Antibody Fv design against an FHA domain-containing protein

A loop proline, flanked by a histidine and an aspartate, marks the binding site on this FHA domain-containing protein from Pseudomonadota. The binder is an antibody Fv. All structures and binding outcomes here come from computation, with nothing measured.

Target sequence: MAILAQLVDDVVVSKFDLKPGQLTIGRHPDNDVMIDDISVSGHHAVIEVVSSKYLDGALEFFIVDKGSKNGTFINEQSVNERERLVDGDVVRLAWNKFKLIDDGGNQLASTAHVLQ

Starting design: VH: QVQLVQSGAEVKKPGASVKVSCKASGYTSTKSTDNWVRQAPGQGLEWMGWINAELGKADYAQKVQGRVTMTADTSTSTAYMDLRSLRSDDTAVYYCARTDWNDDTYLMPVWGQGTTVTVSS VL: DIVMTQTPLSLSVTPGQPASISCKSSQSLYGKSGYTYLYWYLQKPGQPPQLLIYEVSKRFSGVPDRFSGSGSGTDFTLKISRVEAEDVGIYYCMQIQNRKRTFGQGTKVEIK

Here is the predicted structure of the unmutated complex.
């Protein structure tokens, strides 16, 4: 299970499911994640979600800045073009923060933990 | 300067499929979305869906969801709309229209000439 | 889906007189960023639609200033201050929300 959690003052205010394919993020309403904020470019960034062929049920994540005016950042470091995302990373598009939460093995780990 | 040129008229029987093409000529941008809009005889405009070739994303109107597939080929600057399981009420003029994302206005100022699809037994 | 309802569906106007067309959405189109994706199109007889107004009130390039758009929330209006013969056709409002577009039913404008 993987989500992109939108943060306001470190509080989750929205959640978006991350499934294989592309999740588009920007100001325009054609994006999968619409950010109604003038500082965000109309077509700001994309999160690429790829199924791992080596680990059943595992997902890999990348963020691609699409030429945004005010930038895309991972843990406050600028994304030039395309960068890998991992569980717990904080993504910022202009002034809008999101957190990647990937507990894809957590359901299975919780089950295994209970059986122990 | 951009023109959208659509494929020619089609006559189909109920249950068949139709594939309409829309080719852009002149200057084209990879940051664009092609919309498909149809108009039944004497009726208003009905949006069918859009395709963005760069992102590989499409979205469809609920009324045609499951019967329509929109695709695009950036190497030929051509968008396609494939409508399956045709019914008589799919008889319409089908338009393509282009939105350019390089402009914050997100307009559909460029429309194709329309393609007449007639579904009759 | 958002439903866009136009009134009237038909207008017959004396040349030089004003015309007004209403478009109501089933849900608010309010945008915090200042963008409301509300558009007006004109389809002249035998032609594809052409864009007149975008973002509620902004005239597209080349559109005469006798056309004006206004409104907010759920209520929008297109006004033609002085109708001319070239303005005949069917007028549509259109909105964009959640990756989808919806047209109103259209308003046919004719000259008396």
């Amino acid at each position: 299970m993987a989500i992109l959690a939108q943060l306001v003052d470190d509080v989750v205010v929205s959640k978006f499911d991350l499934k294989p394919g592309q999740l588009t993020i920007g100001r325009h309403p054609d994006n999968d994640v619409m950010i109604d904020d003038i500082s965000v470019s109309g077509h700001h960034a994309v999160i690429e979600v790829v199924s791992s062929k080596y680990l059943d049920g595992a997902l890999e994540f990348f963020i691609v800045d699409k030429g945004s005016k005010n930038g895309t950042f991972i843990n406050e470091q600028s994304v030039n073009e395309r960068e890998r995302l991992v569980d717990g990373d904080v993504v910022r598009l202009a002034w809008n923060k999101f957190k990647l939460i990937d507990d894809g093995g957590n359901q299975l780990a919780s089950t295994a933990h209970v059986l122990q | 300067q951009v023109q959208l040129v659509q494929s020619g008229a089609e006559v189909k029987k109920p249950g068949a499929s139709v594939k309409v093409s829309c080719k852009a000529s002149g200057y084209t941008s990879t940051k664009s979305t092609d919309n498909w809009v149809r108009q039944a005889p004497g009726q208003g405009l009905e949006w069918m869906g859009w395709i963005n070739a760069e992102l590989g994303k499409a979205d469809y109107a609920q009324k045609v969801q499951g019967r329509v597939t929109m695709t695009a080929d950036t190497s030929t600057s051509t968008a396609y709309m494939d409508l399956r399981s045709l019914r008589s009420d799919d008889t319409a003029v089908y338009y393509c229209a282009r939105t350019d994302w390089n402009d914050d206005t997100y307009l559909m100022p460029v429309w194709g000439q329309g393609t007449t699809v007639t579904v009759s037994s | 889906d958002i439903v866009m309802t136009q009134t009237p569906l038909s207008l017959s106007v004396t040349p030089g007189q004003p015309a007004s067309i209403s478009c109501k959405s089933s849900q608010s189109l309010y945008g915090k960023s200042g963008y409301t994706y509300l558009y007006w199109y004109l389809q002249k007889p035998g032609q594809p639609p052409q864009l007149l107004i975008y973002e509620v009130s902004k005239r597209f390039s080349g559109v005469p200033d006798r056309f004006s758009g206004s409104g907010s929330g759920t209520d929008f209006t297109l006004k033609i201050s002085r109708v001319e013969a070239e303005d005949v056709g069917i007028y549509y409002c259109m909105q964009i929300q959640n990756r989808k577009r919806t047209f109103g039913q259209g308003t046919k404008v004719e000259i008396k």

Numbering runs sequentially along each chain and follows no antibody scheme. Binder residues are labelled heavy or light, and all others belong to the target.

In the starting model, light Tyr37, light Ile96 and light Arg99 surround target Pro29. Light CDR1 lies along target Asp36 to Ile38, heavy CDR3 meets Arg27, His28 and His43, and heavy CDR2 reaches the strand carrying Gln22 and Thr24. Each candidate is made from, and compared with, the baseline, meaning the best design so far.

The first candidate changes heavy Pro109 to Asp in CDR3, and predicted affinity rises. Neither residue keeps a steady contact with the target, so the contacts do not explain the gain. Removing proline's backbone constraint may help the loop settle. This candidate becomes the baseline.

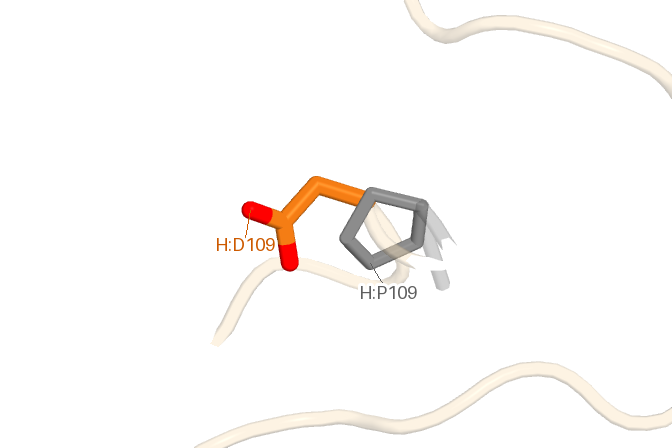
Heavy Pro109 to Asp is shown with the old side chain gray and the new one orange, with no target residue (blue in close-ups) near enough to draw. Each close-up shows one of several predicted models, with close polar atoms joined by dashes; only those that persist from model to model count as bonds in the text.

With light Tyr35 to Trp in CDR1, computed binding goes down. The tyrosine only grazes target Arg27 and Ile38, whereas the larger indole rests against both. Closer packing evidently is not enough here, and the cause of the loss is unclear. The tyrosine stays.

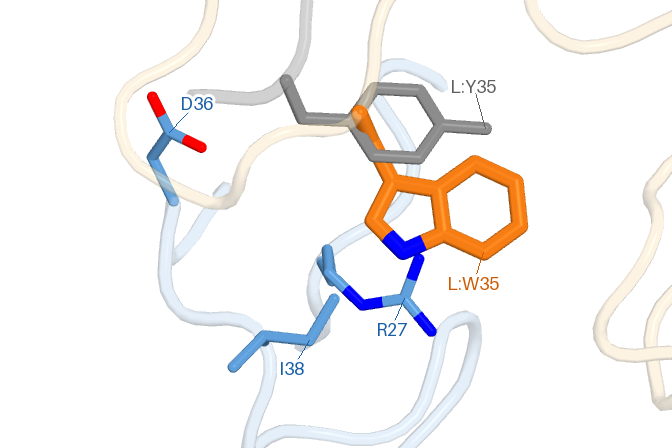
Light Tyr35 to Trp is shown beside target Arg27, Asp36 and Ile38.

Heavy Asp104 to Arg and heavy Tyr106 to Ile come together in CDR3, and predicted affinity falls sharply. In the baseline, the aspartate forms a salt bridge with target Arg27 and the tyrosine lies against His28. The candidate cannot be placed reliably on the target. Repulsion between arginines is a plausible cause, though the two mutations cannot be judged separately. Neither is kept.

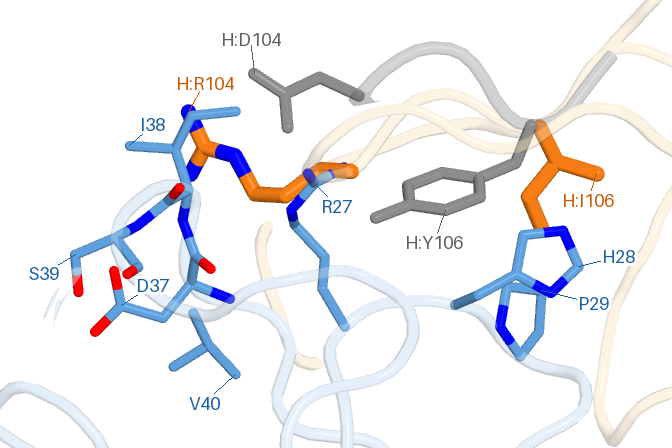
Heavy Asp104 to Arg and heavy Tyr106 to Ile are laid onto the baseline pose near target Arg27, His28, Pro29 and Ile38.

Pairing light Ser33 to Tyr with light Tyr37 to Phe in CDR1 sends computed binding far down. The new tyrosine lies along target Asp36, Asp37 and Ile38 but lacks the serine's hydrogen bond to Asp36. The phenylalanine keeps Pro29 and loses His28. A salt bridge appears between heavy Asp104 and target Lys69, apparently too little to compensate, and the baseline stands.

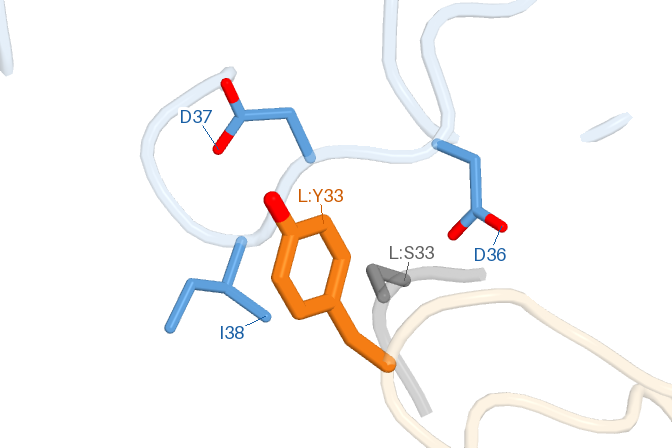
Light Ser33 to Tyr is shown with target Asp36, Asp37 and Ile38.

When light Gln97 to Tyr joins light Arg99 to Phe in CDR3, predicted affinity falls steeply. The glutamine only brushes target Pro29, while the arginine makes a main-chain hydrogen bond with that proline and leans on Asp30. No dependable binding pose emerges for the candidate, which is dropped. Aromatic rings may be a poor match for this acidic loop.

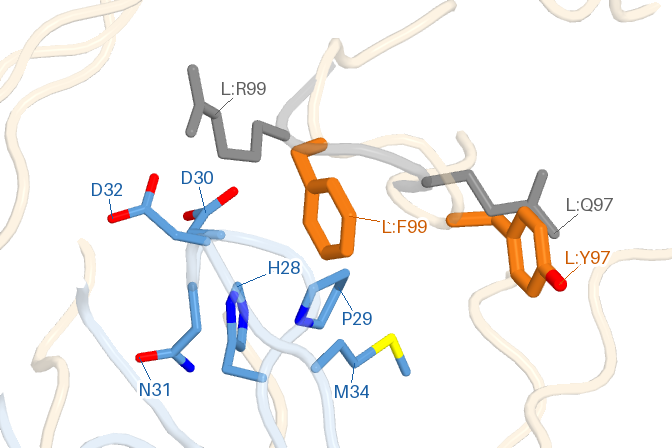
Light Gln97 to Tyr and light Arg99 to Phe are laid onto the baseline pose beside target His28 to Asp32 and Met34.

Light Arg99 to His is tried alone, and computed binding goes down by a wide margin. The model again cannot settle on a pose, so the fate of the contacts with target Pro29 and Asp30 is unknown. Histidine is shorter than arginine and mostly neutral, which suggests that this position needs reach, positive charge or both. The baseline is unchanged.

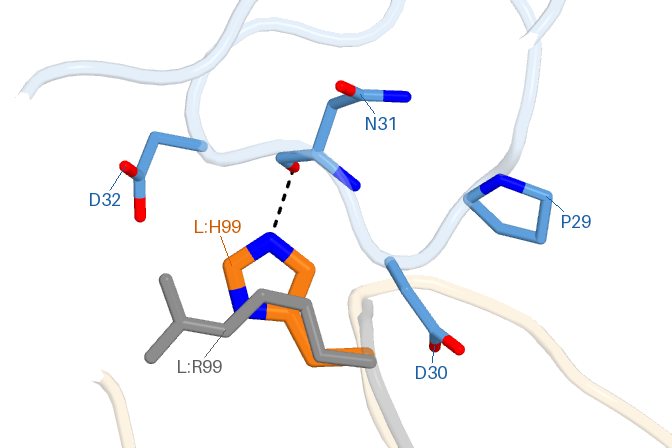
Light Arg99 to His is shown with target Pro29, Asp30, Asn31 and Asp32.

With light Gly31 to Leu in CDR1 and light Arg99 to Lys in CDR3, predicted affinity rises. Where glycine scarcely reaches target Asp36, leucine packs against both Met34 and Asp36. The lysine preserves the backbone bond to Pro29 and the contact with Asp30, and adds a salt bridge to Asp32. Elsewhere, heavy Asp104 pairs with target Lys69 and heavy Tyr106 meets His43. Either the nonpolar packing or the charge pairing could account for the gain, and both mutations enter the baseline.

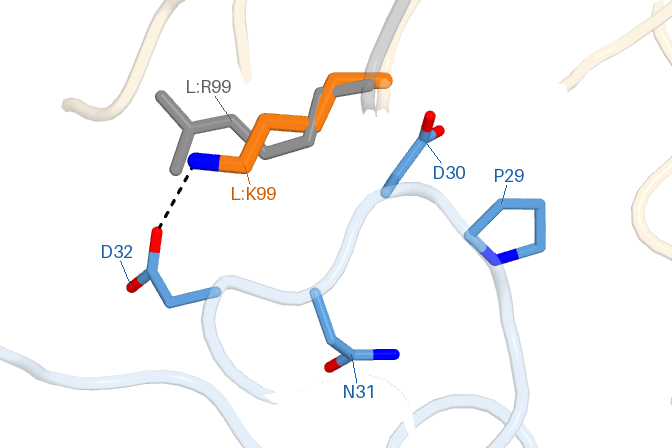
Light Arg99 to Lys is shown with target Pro29, Asp30, Asn31 and Asp32.

Heavy Lys57 to Arg in CDR2, combined with light Tyr37 to Asn, leaves computed binding about level. The arginine retains the salt bridge to target Asp32 but gives up the lysine's hydrogen bond to the Gln22 backbone and its packing against Gln22 and Thr24. The asparagine still touches Pro29, so a ring may not be essential there. Neither mutation is carried forward.

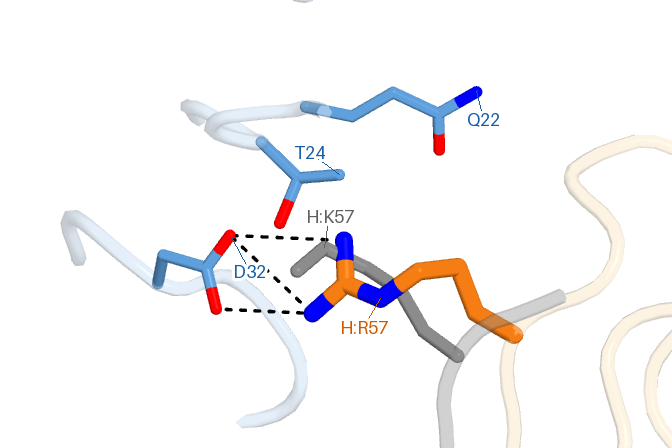
Heavy Lys57 to Arg is shown with target Gln22, Thr24 and Asp32.

After light Ile96 to Leu in CDR3, predicted affinity falls. Isoleucine contacts target His28 and Pro29, while leucine reaches only Pro29. The side chains are the same size, so the position of the branch probably decides the fit. Isoleucine stays.

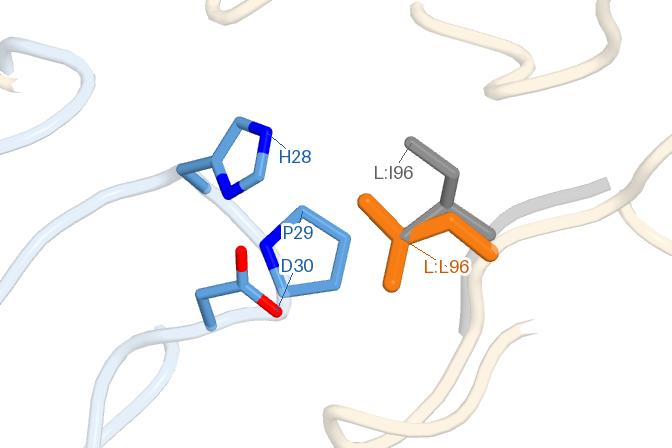
Light Ile96 to Leu is shown beside target His28, Pro29 and Asp30.

Light Tyr37 to Pro takes computed binding down sharply. The position loses its hold on target Pro29, and light Tyr35 leaves Arg27 and Ile38 to lie against Pro29 instead. That shift suggests the new proline distorts light CDR1. The mutation is discarded.

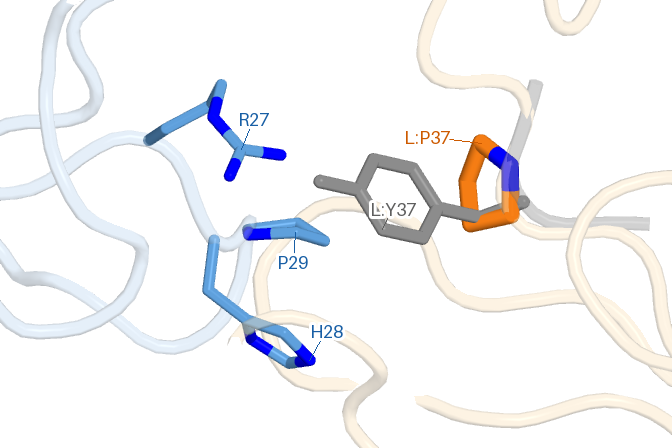
Light Tyr37 to Pro is shown with target Arg27, His28 and Pro29.

For heavy Trp101 to Lys with heavy Asp104 to Tyr, both in CDR3, predicted affinity is essentially unchanged. Neither new residue steadily engages the target, so their predecessors' packing against His43 and salt bridges to Arg27 and Lys69 disappear. Heavy Tyr106 also loses its hydrogen bond to the Gly42 backbone, while light Tyr37 gains His28. The contacts do not explain why these losses cost so little. The baseline stands.

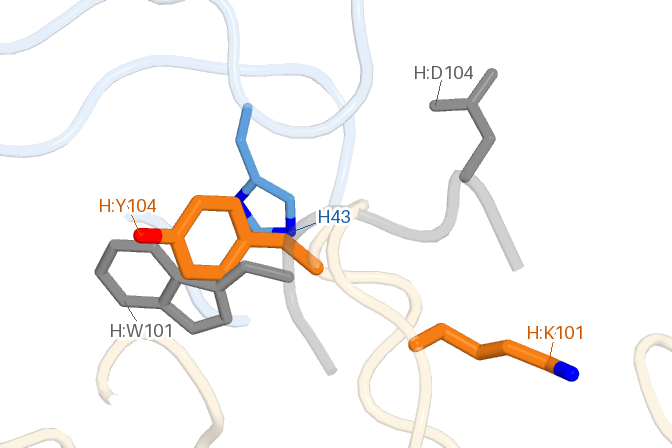
Heavy Trp101 to Lys and heavy Asp104 to Tyr are shown with target His43, the baseline binder laid onto the new pose.

Light Tyr37 to Val comes with light Arg101 to Phe in CDR3, and computed binding goes far down. Valine still meets target Pro29, but phenylalanine loses the arginine's salt bridge to Asp30 and has no steady contact. Heavy Asp104 also parts from Lys69, and heavy Tyr106 from Gly42, while new packing appears at target Gln22, Asp30 and Asn31. Depriving Asp30 of its charged partner is a likely cause, though it is not tested alone. Both mutations are dropped.

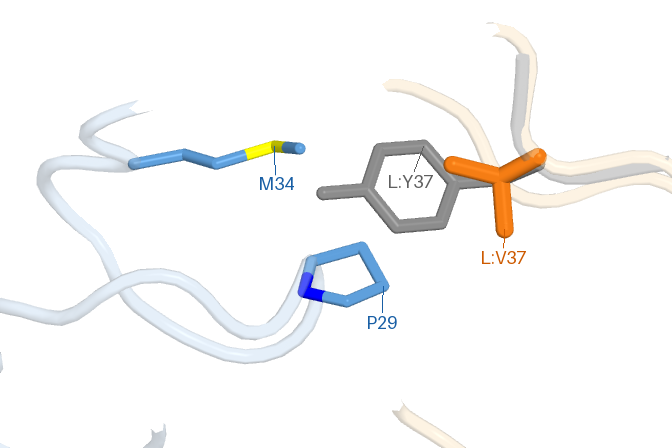
Light Tyr37 to Val is shown with target Pro29 and Met34, the baseline binder laid onto the new pose.

With heavy Tyr106 to Ser and light Ile96 to Leu, predicted affinity holds about steady. Serine keeps target His28 but loses Gly42 and His43, and leucine again touches only Pro29. Salt bridges to target Lys66 and Lys69 go, light Tyr37 gains His28, and light Ser33 shifts its packing from Asp36 to Arg27. Since the leucine alone is unfavorable, the serine may allow a compensating adjustment. Neither is adopted.

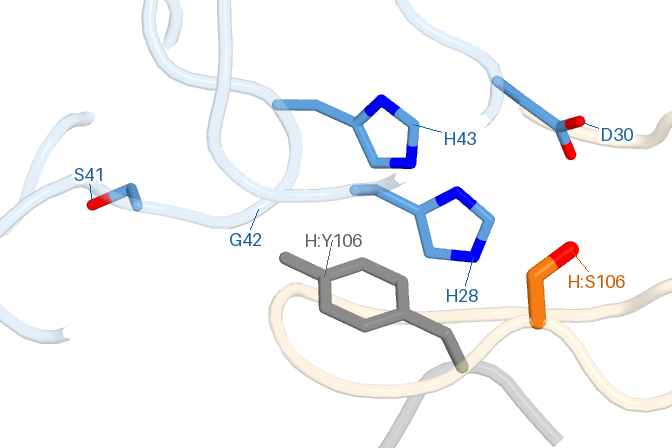
Heavy Tyr106 to Ser is shown with target His28, Asp30, Ser41, Gly42 and His43.

Heavy Leu55 to Tyr in CDR2 is combined with heavy Trp101 to Tyr, and computed binding goes up. Leucine only skims target Gln22, Thr24 and Val46, whereas heavy Tyr55 packs against these strand residues and His43, and hydrogen bonds to that histidine. Heavy Tyr101 maintains the tryptophan's contact with His43. Heavy Asp104 trades its Lys69 salt bridge for a hydrogen bond to the Gly42 backbone, and light Tyr37 gains His28. A ring with a polar tip seems to suit this partly polar surface, although neither mutation is isolated. Both join the baseline.

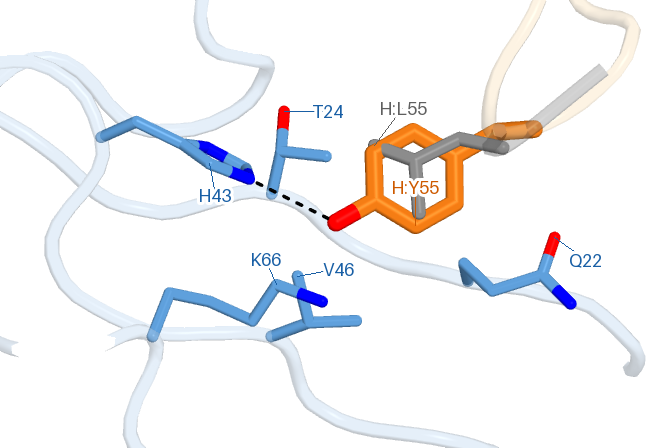
Heavy Leu55 to Tyr is shown with target Gln22, Thr24, His43, Val46 and Lys66.

On changing light Ile96 to Gln, predicted affinity falls. Glutamine keeps target His28 but loses Pro29, whose nonpolar ring probably prefers a hydrocarbon neighbor. Heavy Trp50 comes away from Asp30 as heavy Tyr106 meets it, light Tyr35 loses its hydrogen bond to Arg27, and light Lys99 shifts its packing from Asp32 to Asn31. Isoleucine is retained.

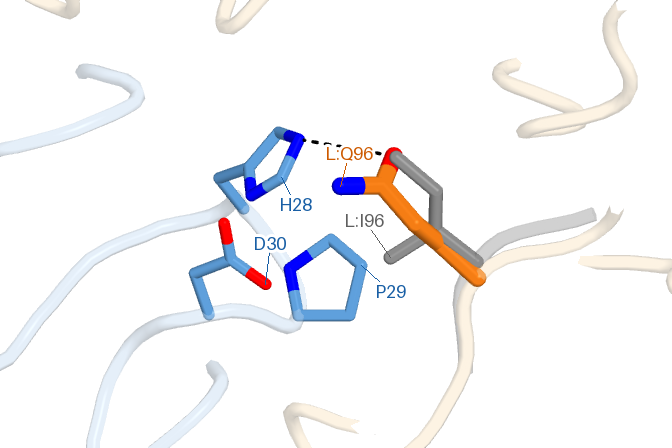
Light Ile96 to Gln is shown beside target His28, Pro29 and Asp30.

Heavy Tyr101 to Pro together with heavy Asp104 to Tyr brings computed binding down. Proline hardly reaches target His43. The new tyrosine exchanges the aspartate's bonds to Arg27 and Gly42 for glancing contact with His28, Ser41 and Gly42. Heavy Tyr55 also loses His43, and heavy Tyr106 its hydrogen bond to Gly42. Heavy Tyr104 is tolerated in an earlier pairing, so the proline or the changed surroundings may be responsible. The baseline stands.

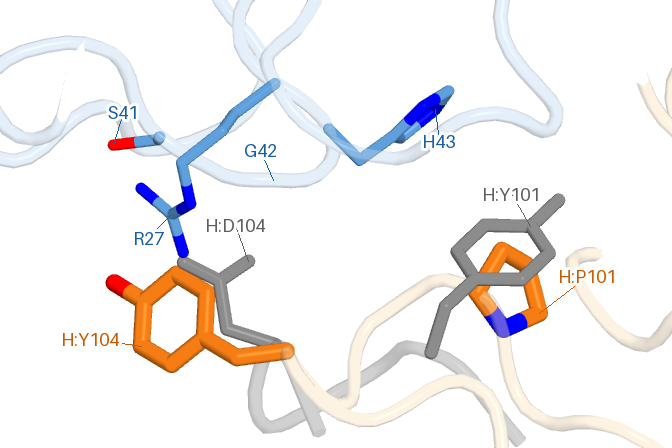
Heavy Tyr101 to Pro and heavy Asp104 to Tyr are shown with target Arg27, Ser41, Gly42 and His43.

Heavy Lys57 to Ala leaves predicted affinity much the same. Alanine makes neither the hydrogen bond to the target Gln22 backbone nor the salt bridge to Asp32. The loss may be cheap because light Lys99 also pairs with Asp32. The mutation is not kept.

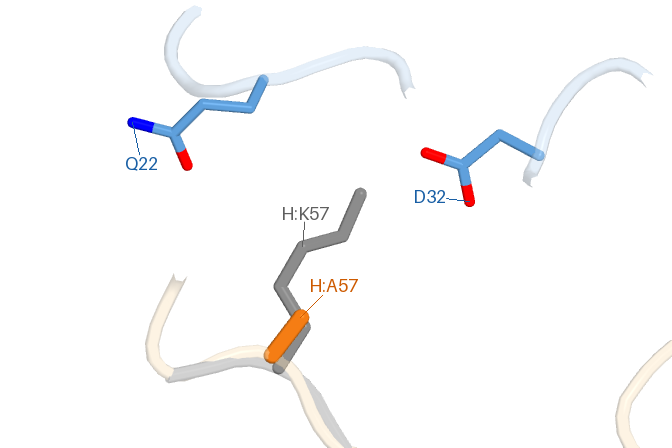
Heavy Lys57 to Ala is shown with target Gln22 and Asp32.

The best design overall carries heavy Leu55 to Tyr, heavy Trp101 to Tyr, heavy Pro109 to Asp, light Gly31 to Leu and light Arg99 to Lys. Its predicted affinity is far above that of the start, and its interface is modelled with confidence.

Final design: VH: QVQLVQSGAEVKKPGASVKVSCKASGYTSTKSTDNWVRQAPGQGLEWMGWINAEYGKADYAQKVQGRVTMTADTSTSTAYMDLRSLRSDDTAVYYCARTDYNDDTYLMDVWGQGTTVTVSS VL: DIVMTQTPLSLSVTPGQPASISCKSSQSLYLKSGYTYLYWYLQKPGQPPQLLIYEVSKRFSGVPDRFSGSGSGTDFTLKISRVEAEDVGIYYCMQIQNKKRTFGQGTKVEIK

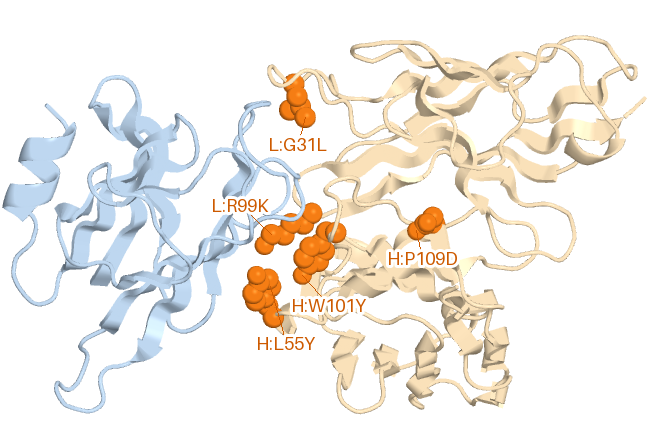
The final complex is shown with the target pale blue, the binder pale orange and the side chains that differ from the start as orange spheres.

The predictions favor a binder that fits closely around target His28 and Pro29 and offers positive charge to Asp30 and Asp32. That means isoleucine at light 96, supported by light Tyr37, with long basic side chains at light 99 and light 101. Along target Met34 to Ile38, the favored design has a nonpolar leucine at light 31, a small hydrogen-bonding serine at light 33 and tyrosine at light 35. Around target His43, it has tyrosines at heavy 55 and heavy 101, favored as a pair. Aspartate is preferred to proline at heavy 109 despite making no steady contact. Heavy 57 is tolerant, and heavy 104 and heavy 106 accept change in some combinations.

The predictions disfavor rings at light 99, leucine or glutamine alone at light 96, tryptophan at light 35 and proline at light 37. On the weaker evidence of paired mutations, they also argue against phenylalanine at light 101, a bulky residue at light 33, proline at heavy 101 and arginine at heavy 104, opposite target Arg27.